# Reading a minibinder interface, mutation by mutation

The target is an archaeal DUF3303 domain-containing protein, or possibly one domain of it. Its binding site combines largely hydrophobic strands with neighboring helices and a tryptophan at the end of the chain.

Target sequence: MLFVLWYKFEPEHTHQVLELWKHFQFPSDVKVHNRYLLIGRHMSVAVFEAPDERSILKITAPFSSYGVAHVAPAMSLEEAIKTTW

The starting design is a helical minibinder of 93 residues: SEEEEREVEQMLGVLRDAARKHPNDPRIVAALVLAFARILEEDGEVRAGRELVLRAFDIAETYPPEARKELKAVLTLLLAKMNRLVAEQEARQ

Modelled complex:
């Protein structure tokens, strides 16, 4: 299933967050498509495929000391077309 | 504002990069535009969110016809939502 993660971190923790990202390894059952850092917003964004919530927790847990992680399933195009907006 | 415009341009840069890296998979850009629109909405920047979605139609044009059609369908639904949110914000002012 496709997910998007965005992670807001405290500006004073920018160095620590960058070091975490530099050395972080995604779980082996996760396929990472893209990773981005929005420096002006102190936010990182990642798009990945993961099988379940355990894999997602392995991604979010190491970063919990420096900010707040949000994860949402990416809606399929078929689901998006059928969803009332 | 200049700040909101810079943020929209940064987010568009991300969308363009994702489109270039995944030229046949519209799901990646679709996921990112949905997330960015939600981020902007939660920050109260619904007009910036609508602008991002409007600009993303240009990115959809870079896809092959089938992927382009699918991405435009998502963007059309999202734009309708953003238009509603902008109207609601203006009504509250």
């Amino acid at each position: 299933m496709l997910f998007v993660l965005w992670y807001k971190f405290e500006p004073e923790h920018t160095h620590q967050v960058l070091e975490l990202w530099k050395h972080f390894q995604f779980p082996s059952d996760v396929k990472v498509h893209n990773r981005y850092l929005l420096i002006g917003r102190h936010m990182s964004v990642a798009v990945f495929e993961a099988p379940d919530e355990r894999s997602i927790l392995k991604i979010t847990a190491p970063f919990s000391s420096y900010g707040v992680a949000h994860v949402a399933p990416a809606m399929s195009l078929e689901e998006a077309i059928k969803t009332t907006w | 504002s200049e700040e909101e415009e810079r943020e929209v341009e940064q987010m568009l840069g991300v969308l363009r990069d994702a489109a270039r890296k995944h030229p046949n998979d519209p799901r990646i850009v679709a996921a990112l535009v949905l997330a960015f629109a939600r981020i902007l909405e939660e920050d109260g920047e619904v007009r910036a969110g609508r602008e991002l979605v409007l600009r993303a139609f240009d990115i959809a044009e870079t896809y092959p016809p089938e992927a382009r059609k699918e991405l435009k369908a998502v963007l059309t639904l999202l734009l309708a939502k953003m238009n509603r949110l902008v109207a609601e914000q203006e009504a509250r002012q």

Every structure and every effect on binding described here is computed, not measured. Each round mutates the template, meaning the best binder so far, and mutations carry forward only when a variant replaces it.

## The rim and the strand face

Is p.Glu7Asp/p.Arg84Asp tolerated without loss of affinity? In the binder, Glu7 on helix 1 forms a salt bridge with target Arg41, and Arg84 on helix 4 hydrogen-bonds to the backbone of target Trp85. Yes, predicted affinity even improves, and this variant becomes the template. The shorter Asp7 keeps the salt bridge, while Asp84 has no steady partner. These contacts do not explain the gain or assign it to either mutation.

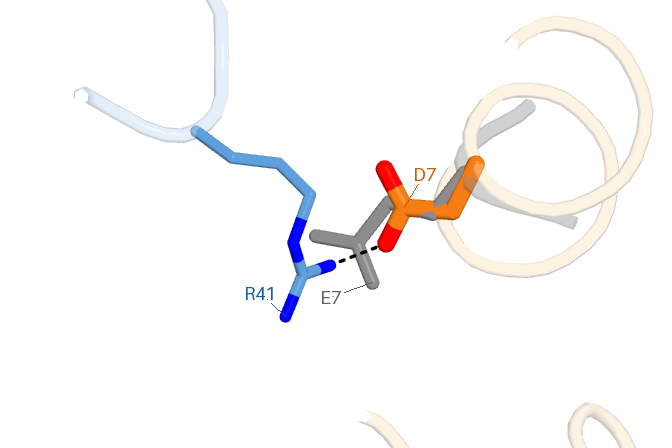
The p.Glu7Asp site beside target Arg41, with the old side chain gray, the new one orange and the target's residues blue. Each close-up shows one of several predicted models, with close polar atoms joined by dashes; some don't hold up in repeat predictions, and the text doesn't count them.

Would p.Leu32Phe/p.Lys81Glu compromise the binder's hold? Leu32, on helix 2, rests on target Val45 and Val47, and Lys81, on helix 4, lies against target Trp85. Probably not; the predicted hold stays about the same, so the template stands. Phe32 additionally reaches target Asn34, Tyr36 and Ala46, while Glu81 lets go of the tryptophan. A gain and a loss may cancel, or both may be unimportant.

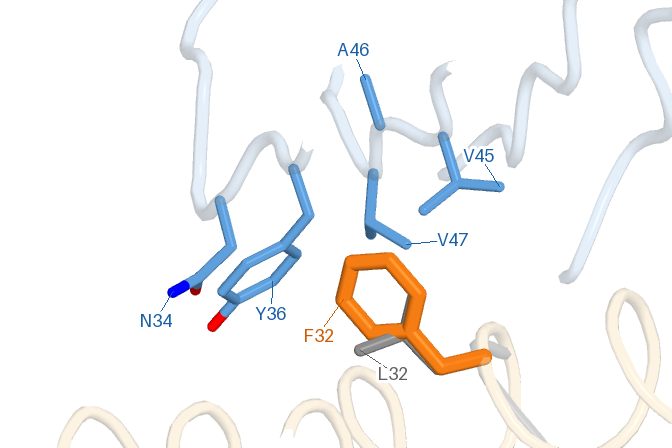
The p.Leu32Phe site with target Asn34, Tyr36, Val45, Ala46 and Val47.

Should you prioritize p.Ile28Met when choosing binders to make? Ile28, early in helix 2, touches target His33 and Val47. There is no particular reason to, as predicted binding is essentially unchanged. Methionine keeps both partners and adds target Leu2, so a flexible hydrophobic chain seems an adequate substitute.

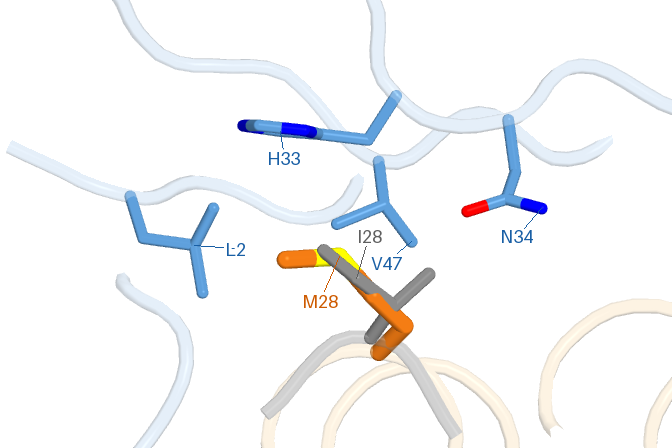
The p.Ile28Met site with target Leu2, His33, Asn34 and Val47.

Would you keep or drop p.Ala35Phe, which enlarges a helix 2 residue facing target Val4 and Trp6? Drop it; predicted binding suffers. The ring adds target Met43 and Val45, but binder Arg27 and Ala31 lose their contacts with target Leu2 and Val47, respectively. The extra bulk probably props the helix away from the strands.

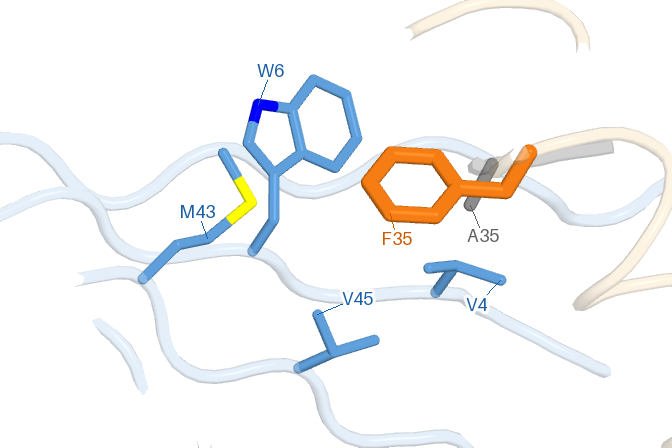
The p.Ala35Phe site with target Val4, Trp6, Met43 and Val45.

## Where helices 2 and 4 meet the target

Is p.Leu34Tyr/p.Lys81Glu affinity-enhancing, affinity-reducing or affinity-neutral? Leu34, on helix 2, only grazes target Ala80 and Ile81, while Lys81 leans on target Trp85. The pair is predicted to be about neutral. Tyr34 finds target Met75, but Glu81 has no lasting contact, and binder Val74 and Leu78 slip off target Leu77 and Ile81. Looser packing along helix 4 may offset whatever the ring offers.

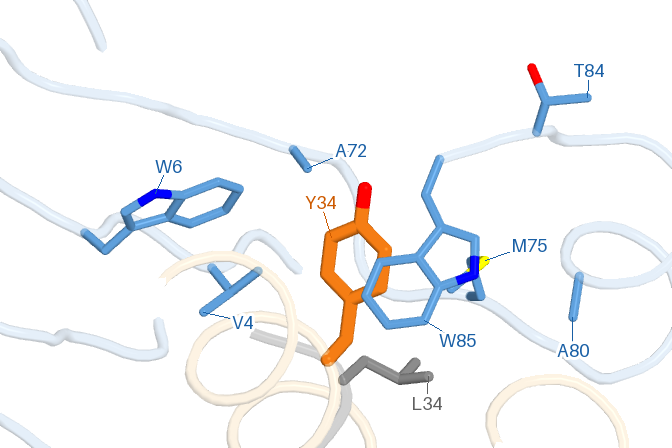
The p.Leu34Tyr site with target residues including Trp6, Met75, Ala80 and Trp85.

What does p.Phe36Val do to the interaction, given that this helix 2 ring covers target Leu38 and Val45? Nothing notable; the modelled interaction holds. Valine makes no steady contact, but binder Met11 now meets target Leu38 and may partly compensate for the missing ring.

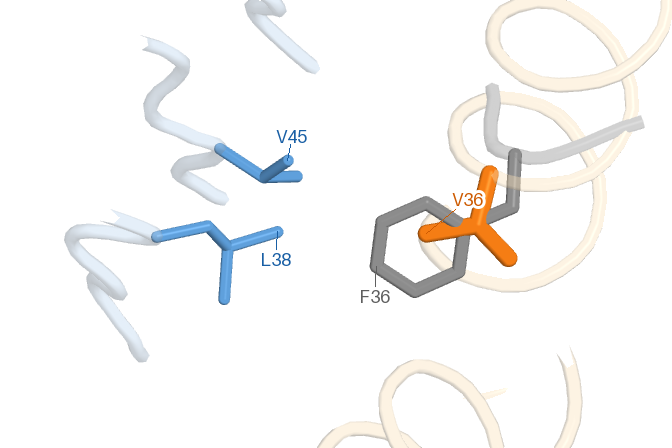
The p.Phe36Val site with target Leu38 and Val45.

Can the binder take p.Ile28Leu/p.Lys81Val without losing affinity? Ile28 sits against target His33 and Val47, and Lys81 against target Trp85. No, predicted affinity falls sharply. Both replacements keep those partners, and Leu28 adds target Leu2. However, binder Arg27 and Ala31 lose strand contacts, and binder Ala18 loses a backbone hydrogen bond to target Tyr36. Altered branching may shift how the binder sits, though either mutation could be responsible.

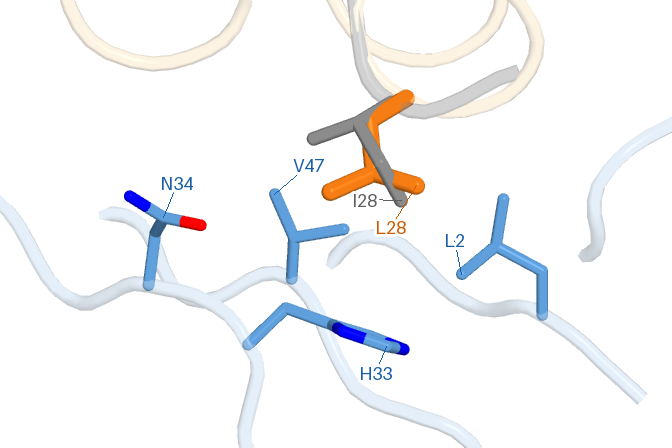
The p.Ile28Leu site with target Leu2, His33, Asn34 and Val47.

Is p.Ala35Asp/p.Leu78Trp likely to weaken the binder's grip? Ala35 faces target Val4 and Trp6, and Leu78, on helix 4, contacts target Ile81 and Trp85. Yes, the predicted grip is far weaker. Asp35 stays against the same nonpolar residues, where burying a charge is probably costly. Trp78 also fails to keep the leucine's contacts, so both mutations may contribute.

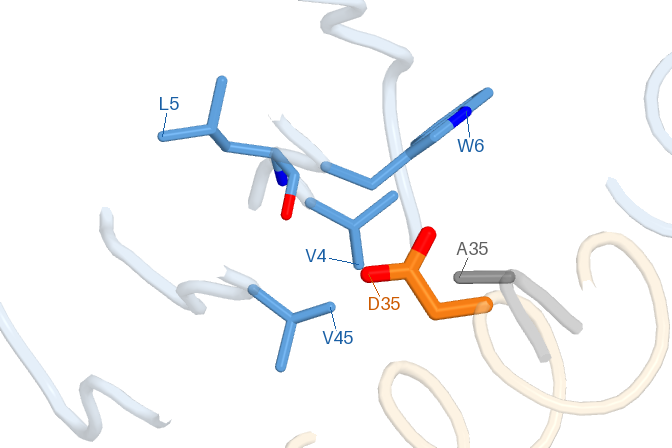
The p.Ala35Asp site with target Val4, Leu5, Trp6 and Val45.

Does p.Glu41Pro/p.Val74Ala deserve priority? Glu41, on helix 2, lies against target Trp85, and Val74, on helix 4, against target Leu77. No, predicted binding drops steeply. The variant cannot be placed reliably on the target, so its contacts are unknown. Proline lacks the backbone NH used in helical hydrogen bonds and may distort helix 2, while alanine offers less hydrophobic surface than valine.

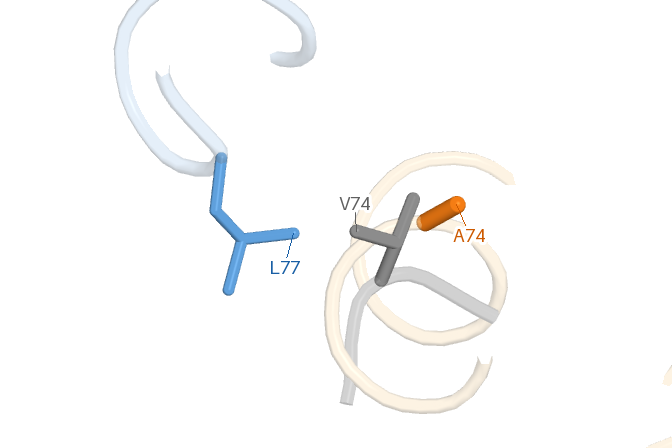
The p.Val74Ala site with target Leu77, shown with the variant overlaid on the template's pose.

## The loop and helices over the strands

Would you keep or discard p.His22Phe/p.Ala35Gly? His22, in a binder loop, hydrogen-bonds to target Asn34 and the backbone of target His33, while Ala35 meets target Val4 and Trp6. Discard it; predicted binding declines. Phe22 touches both of the histidine's partners without those bonds, and Gly35 only brushes target Trp6. Lost polar pairing, lost packing and glycine's flexibility are all plausible causes.

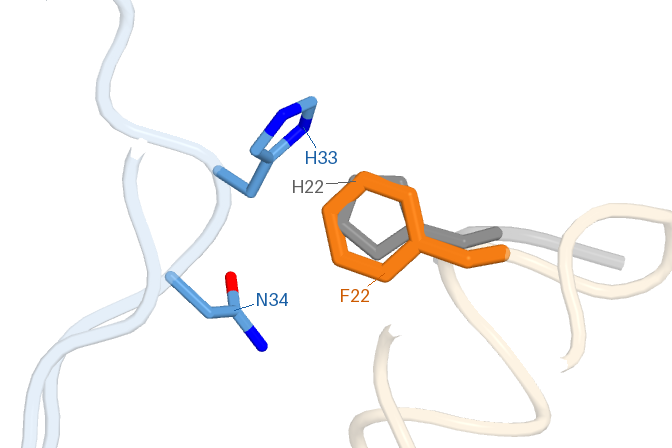
The p.His22Phe site with target His33 and Asn34.

How would you categorise the effect of p.Ile28Val/p.Phe36Tyr on affinity? Ile28 contacts target His33 and Val47, and Phe36 contacts target Leu38 and Val45. The prediction is strongly affinity-reducing, with no dependable arrangement of the complex to inspect. Valine may underfill one site while tyrosine brings a hydroxyl into the other, nonpolar one, but their effects cannot be separated.

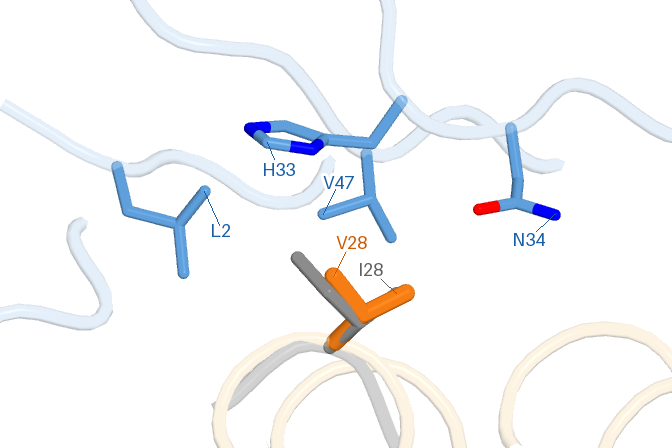
The p.Ile28Val site with target Leu2, His33, Asn34 and Val47.

What happens to the interaction with p.Gln10Met/p.Leu77Phe? Binder Gln10, on helix 1, rests on target Leu38, and binder Leu77, on helix 4, hardly reaches target Ile81. Little happens; the predicted interaction holds. Met10 adds target Arg41 and Phe77 settles against target Ile81, which binder Leu78 no longer touches. The binder may simply be trading one contact for another.

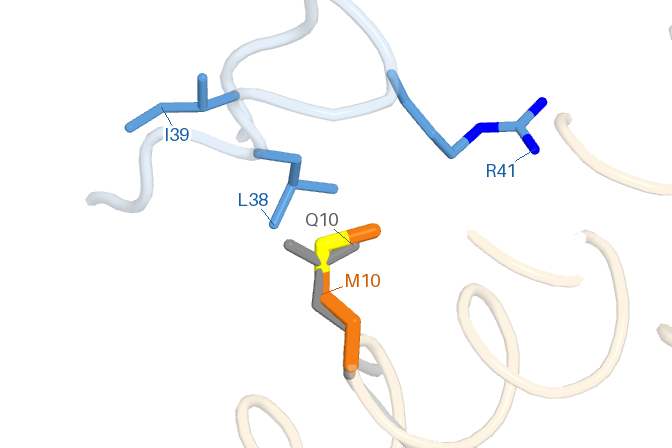
The p.Gln10Met site with target Leu38, Ile39 and Arg41.

Does affinity survive p.Ile28Gln/p.Leu32Tyr? Both original residues touch target Val47, with Ile28 also on target His33 and Leu32 on target Val45. No, predicted affinity decreases. Gln28 hydrogen-bonds to target His33 and Asn34, and Tyr32 to target Asn34 and the Val47 backbone, yet binder Ala31, Ala37 and Leu78 each lose a contact. The new bonds may not repay the lost packing and the cost of stripping water from polar groups.

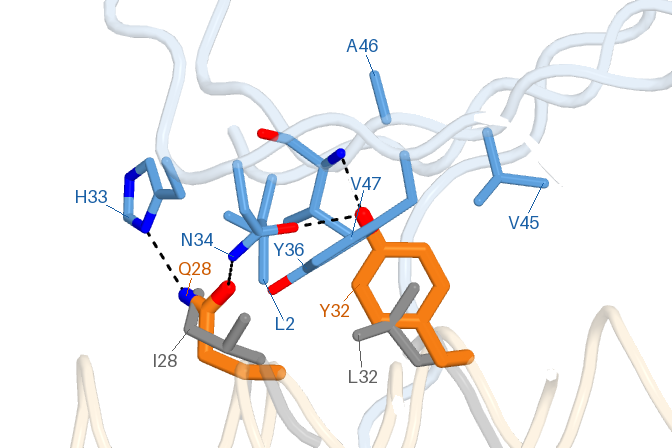
The p.Ile28Gln/p.Leu32Tyr sites with target residues including His33, Asn34, Tyr36 and Val47.

Would p.Val14Trp/p.Arg38Ser loosen the binder's hold? Val14, on helix 1, touches target Tyr36, and Arg38, on helix 2, lies along target Trp6 and Thr84. That is unlikely; the computed hold is much the same. Trp14 adds target Leu38 and Ser38 retains target Trp6, but binder Gln10 and Asp17 lose their contacts with target Leu38 and Tyr36. The large ring may gain ground at its neighbors' expense.

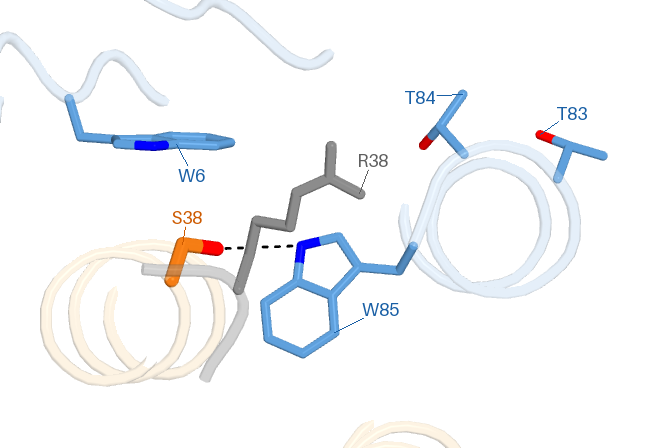
The p.Arg38Ser site with target Trp6, Thr83, Thr84 and Trp85.

## Around the target's C-terminal helix

Should p.Leu34Ala/p.Phe36Gln be high on your list to make? Leu34 skims target Ala80 and Ile81, and Phe36 covers target Leu38 and Val45. No, move it down; predicted binding is far poorer, and the model yields no trustworthy placement. Since valine is tolerated at position 36, losing that ring is probably not enough to explain this. Glutamine's polarity, the smaller residue at 34, or their combination may be responsible.

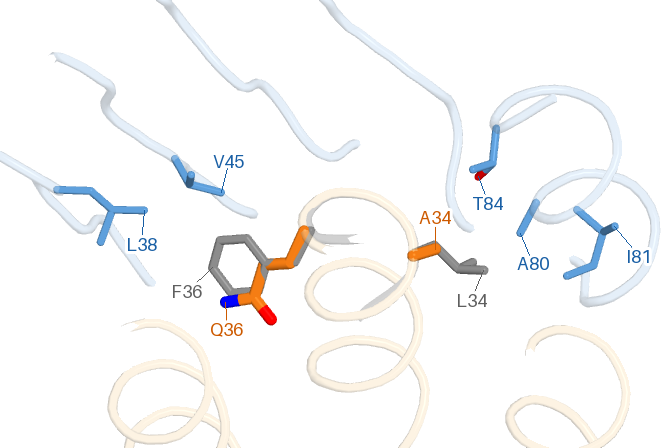
The p.Leu34Ala/p.Phe36Gln variant overlaid on the template's pose, with target Leu38, Val45, Ala80, Ile81 and Thr84.

Would you keep or drop p.Leu34Tyr on its own, replacing the leucine that lightly touches target Ala80 and Ile81? Keep it; predicted binding improves greatly, and it becomes the template. Tyr34 nestles among target Trp6, Leu77, Ala80, Ile81 and Trp85, apparently filling a pocket between strand and helix. Binder Met11 and Phe36 also gain contact with target Met43, and binder Ala31 with target Val4. The earlier round pairing this tyrosine with p.Lys81Glu shows different packing and no gain, which suggests that binder Lys81 helps to arrange the pocket.

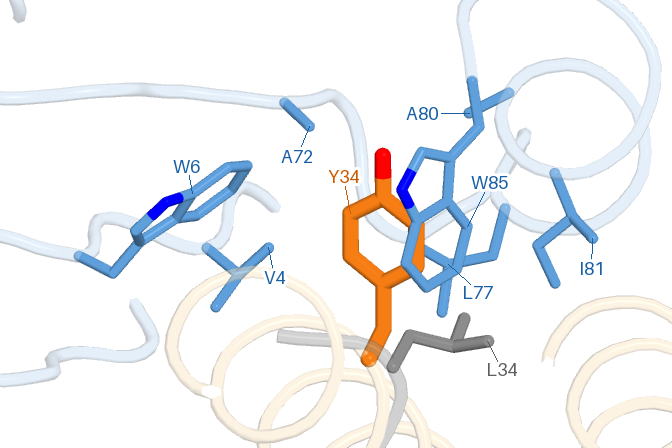
The p.Leu34Tyr site with target residues including Trp6, Leu77, Ala80, Ile81 and Trp85.

Does p.Asp84Arg enhance affinity, reduce it or leave it alone? It restores the starting residue on helix 4, where Asp84 has no steady target partner. It reduces predicted affinity, so Asp84 stays. Arg84 finds no lasting partner either, while binder Tyr34 loses target Leu77 and Ile81. The effect seems indirect, perhaps electrostatic, and suggests that Asp84 contributes to the first round's gain.

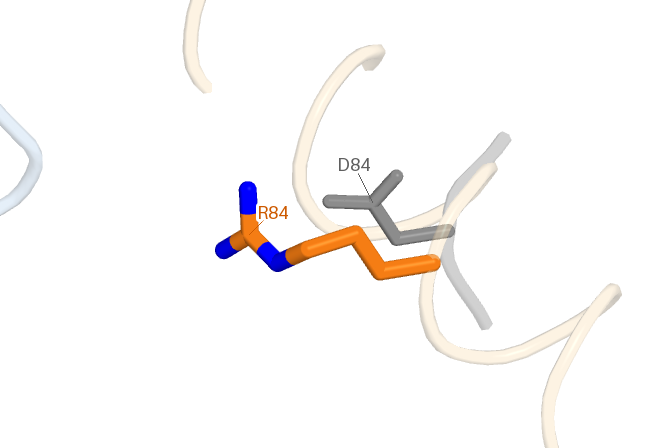
The p.Asp84Arg site on the binder.

## What this target wants from a binder

The best design carries p.Glu7Asp/p.Leu34Tyr/p.Arg84Asp. It is predicted to bind far better than the start, and its interface is modelled with confidence.

Final sequence: SEEEERDVEQMLGVLRDAARKHPNDPRIVAALVYAFARILEEDGEVRAGRELVLRAFDIAETYPPEARKELKAVLTLLLAKMNDLVAEQEARQ

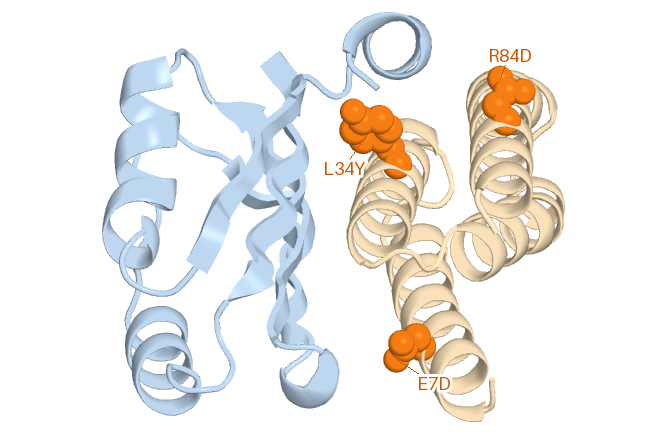
The final complex, with the target pale blue, the binder pale orange and side chains that differ from the start as orange spheres.

The predictions favor a binder whose helix 2 lies close against the target's strands, with tyrosine at position 34 reaching toward target Trp6 and Trp85. They favor alanine at binder position 35: phenylalanine fares worse alone, as do aspartate and glycine in paired mutations. Binder positions 28, 32 and 36 appear to suit hydrophobic side chains. Isoleucine or methionine serves at 28, leucine or possibly phenylalanine at 32, and phenylalanine or valine at 36.

Around this core, the favored binder sets Asp7 and Asp43 against target Arg41, and its Asp17 and His22 hydrogen-bond to target Tyr36 and Asn34. On helix 4, its Leu77, Leu78 and Lys81 cover the target's C-terminal end. Alongside Tyr34, lysine is preferred to glutamate at 81, and aspartate to arginine at 84.

The predictions discourage bulk at binder position 35. With less certainty, because the mutations come in pairs, they also discourage charge there, proline in helix 2, polar groups at 28, 32 or 36, and even leucine or valine at 28. Extra contacts at one residue are a poor guide when its neighbors lose theirs.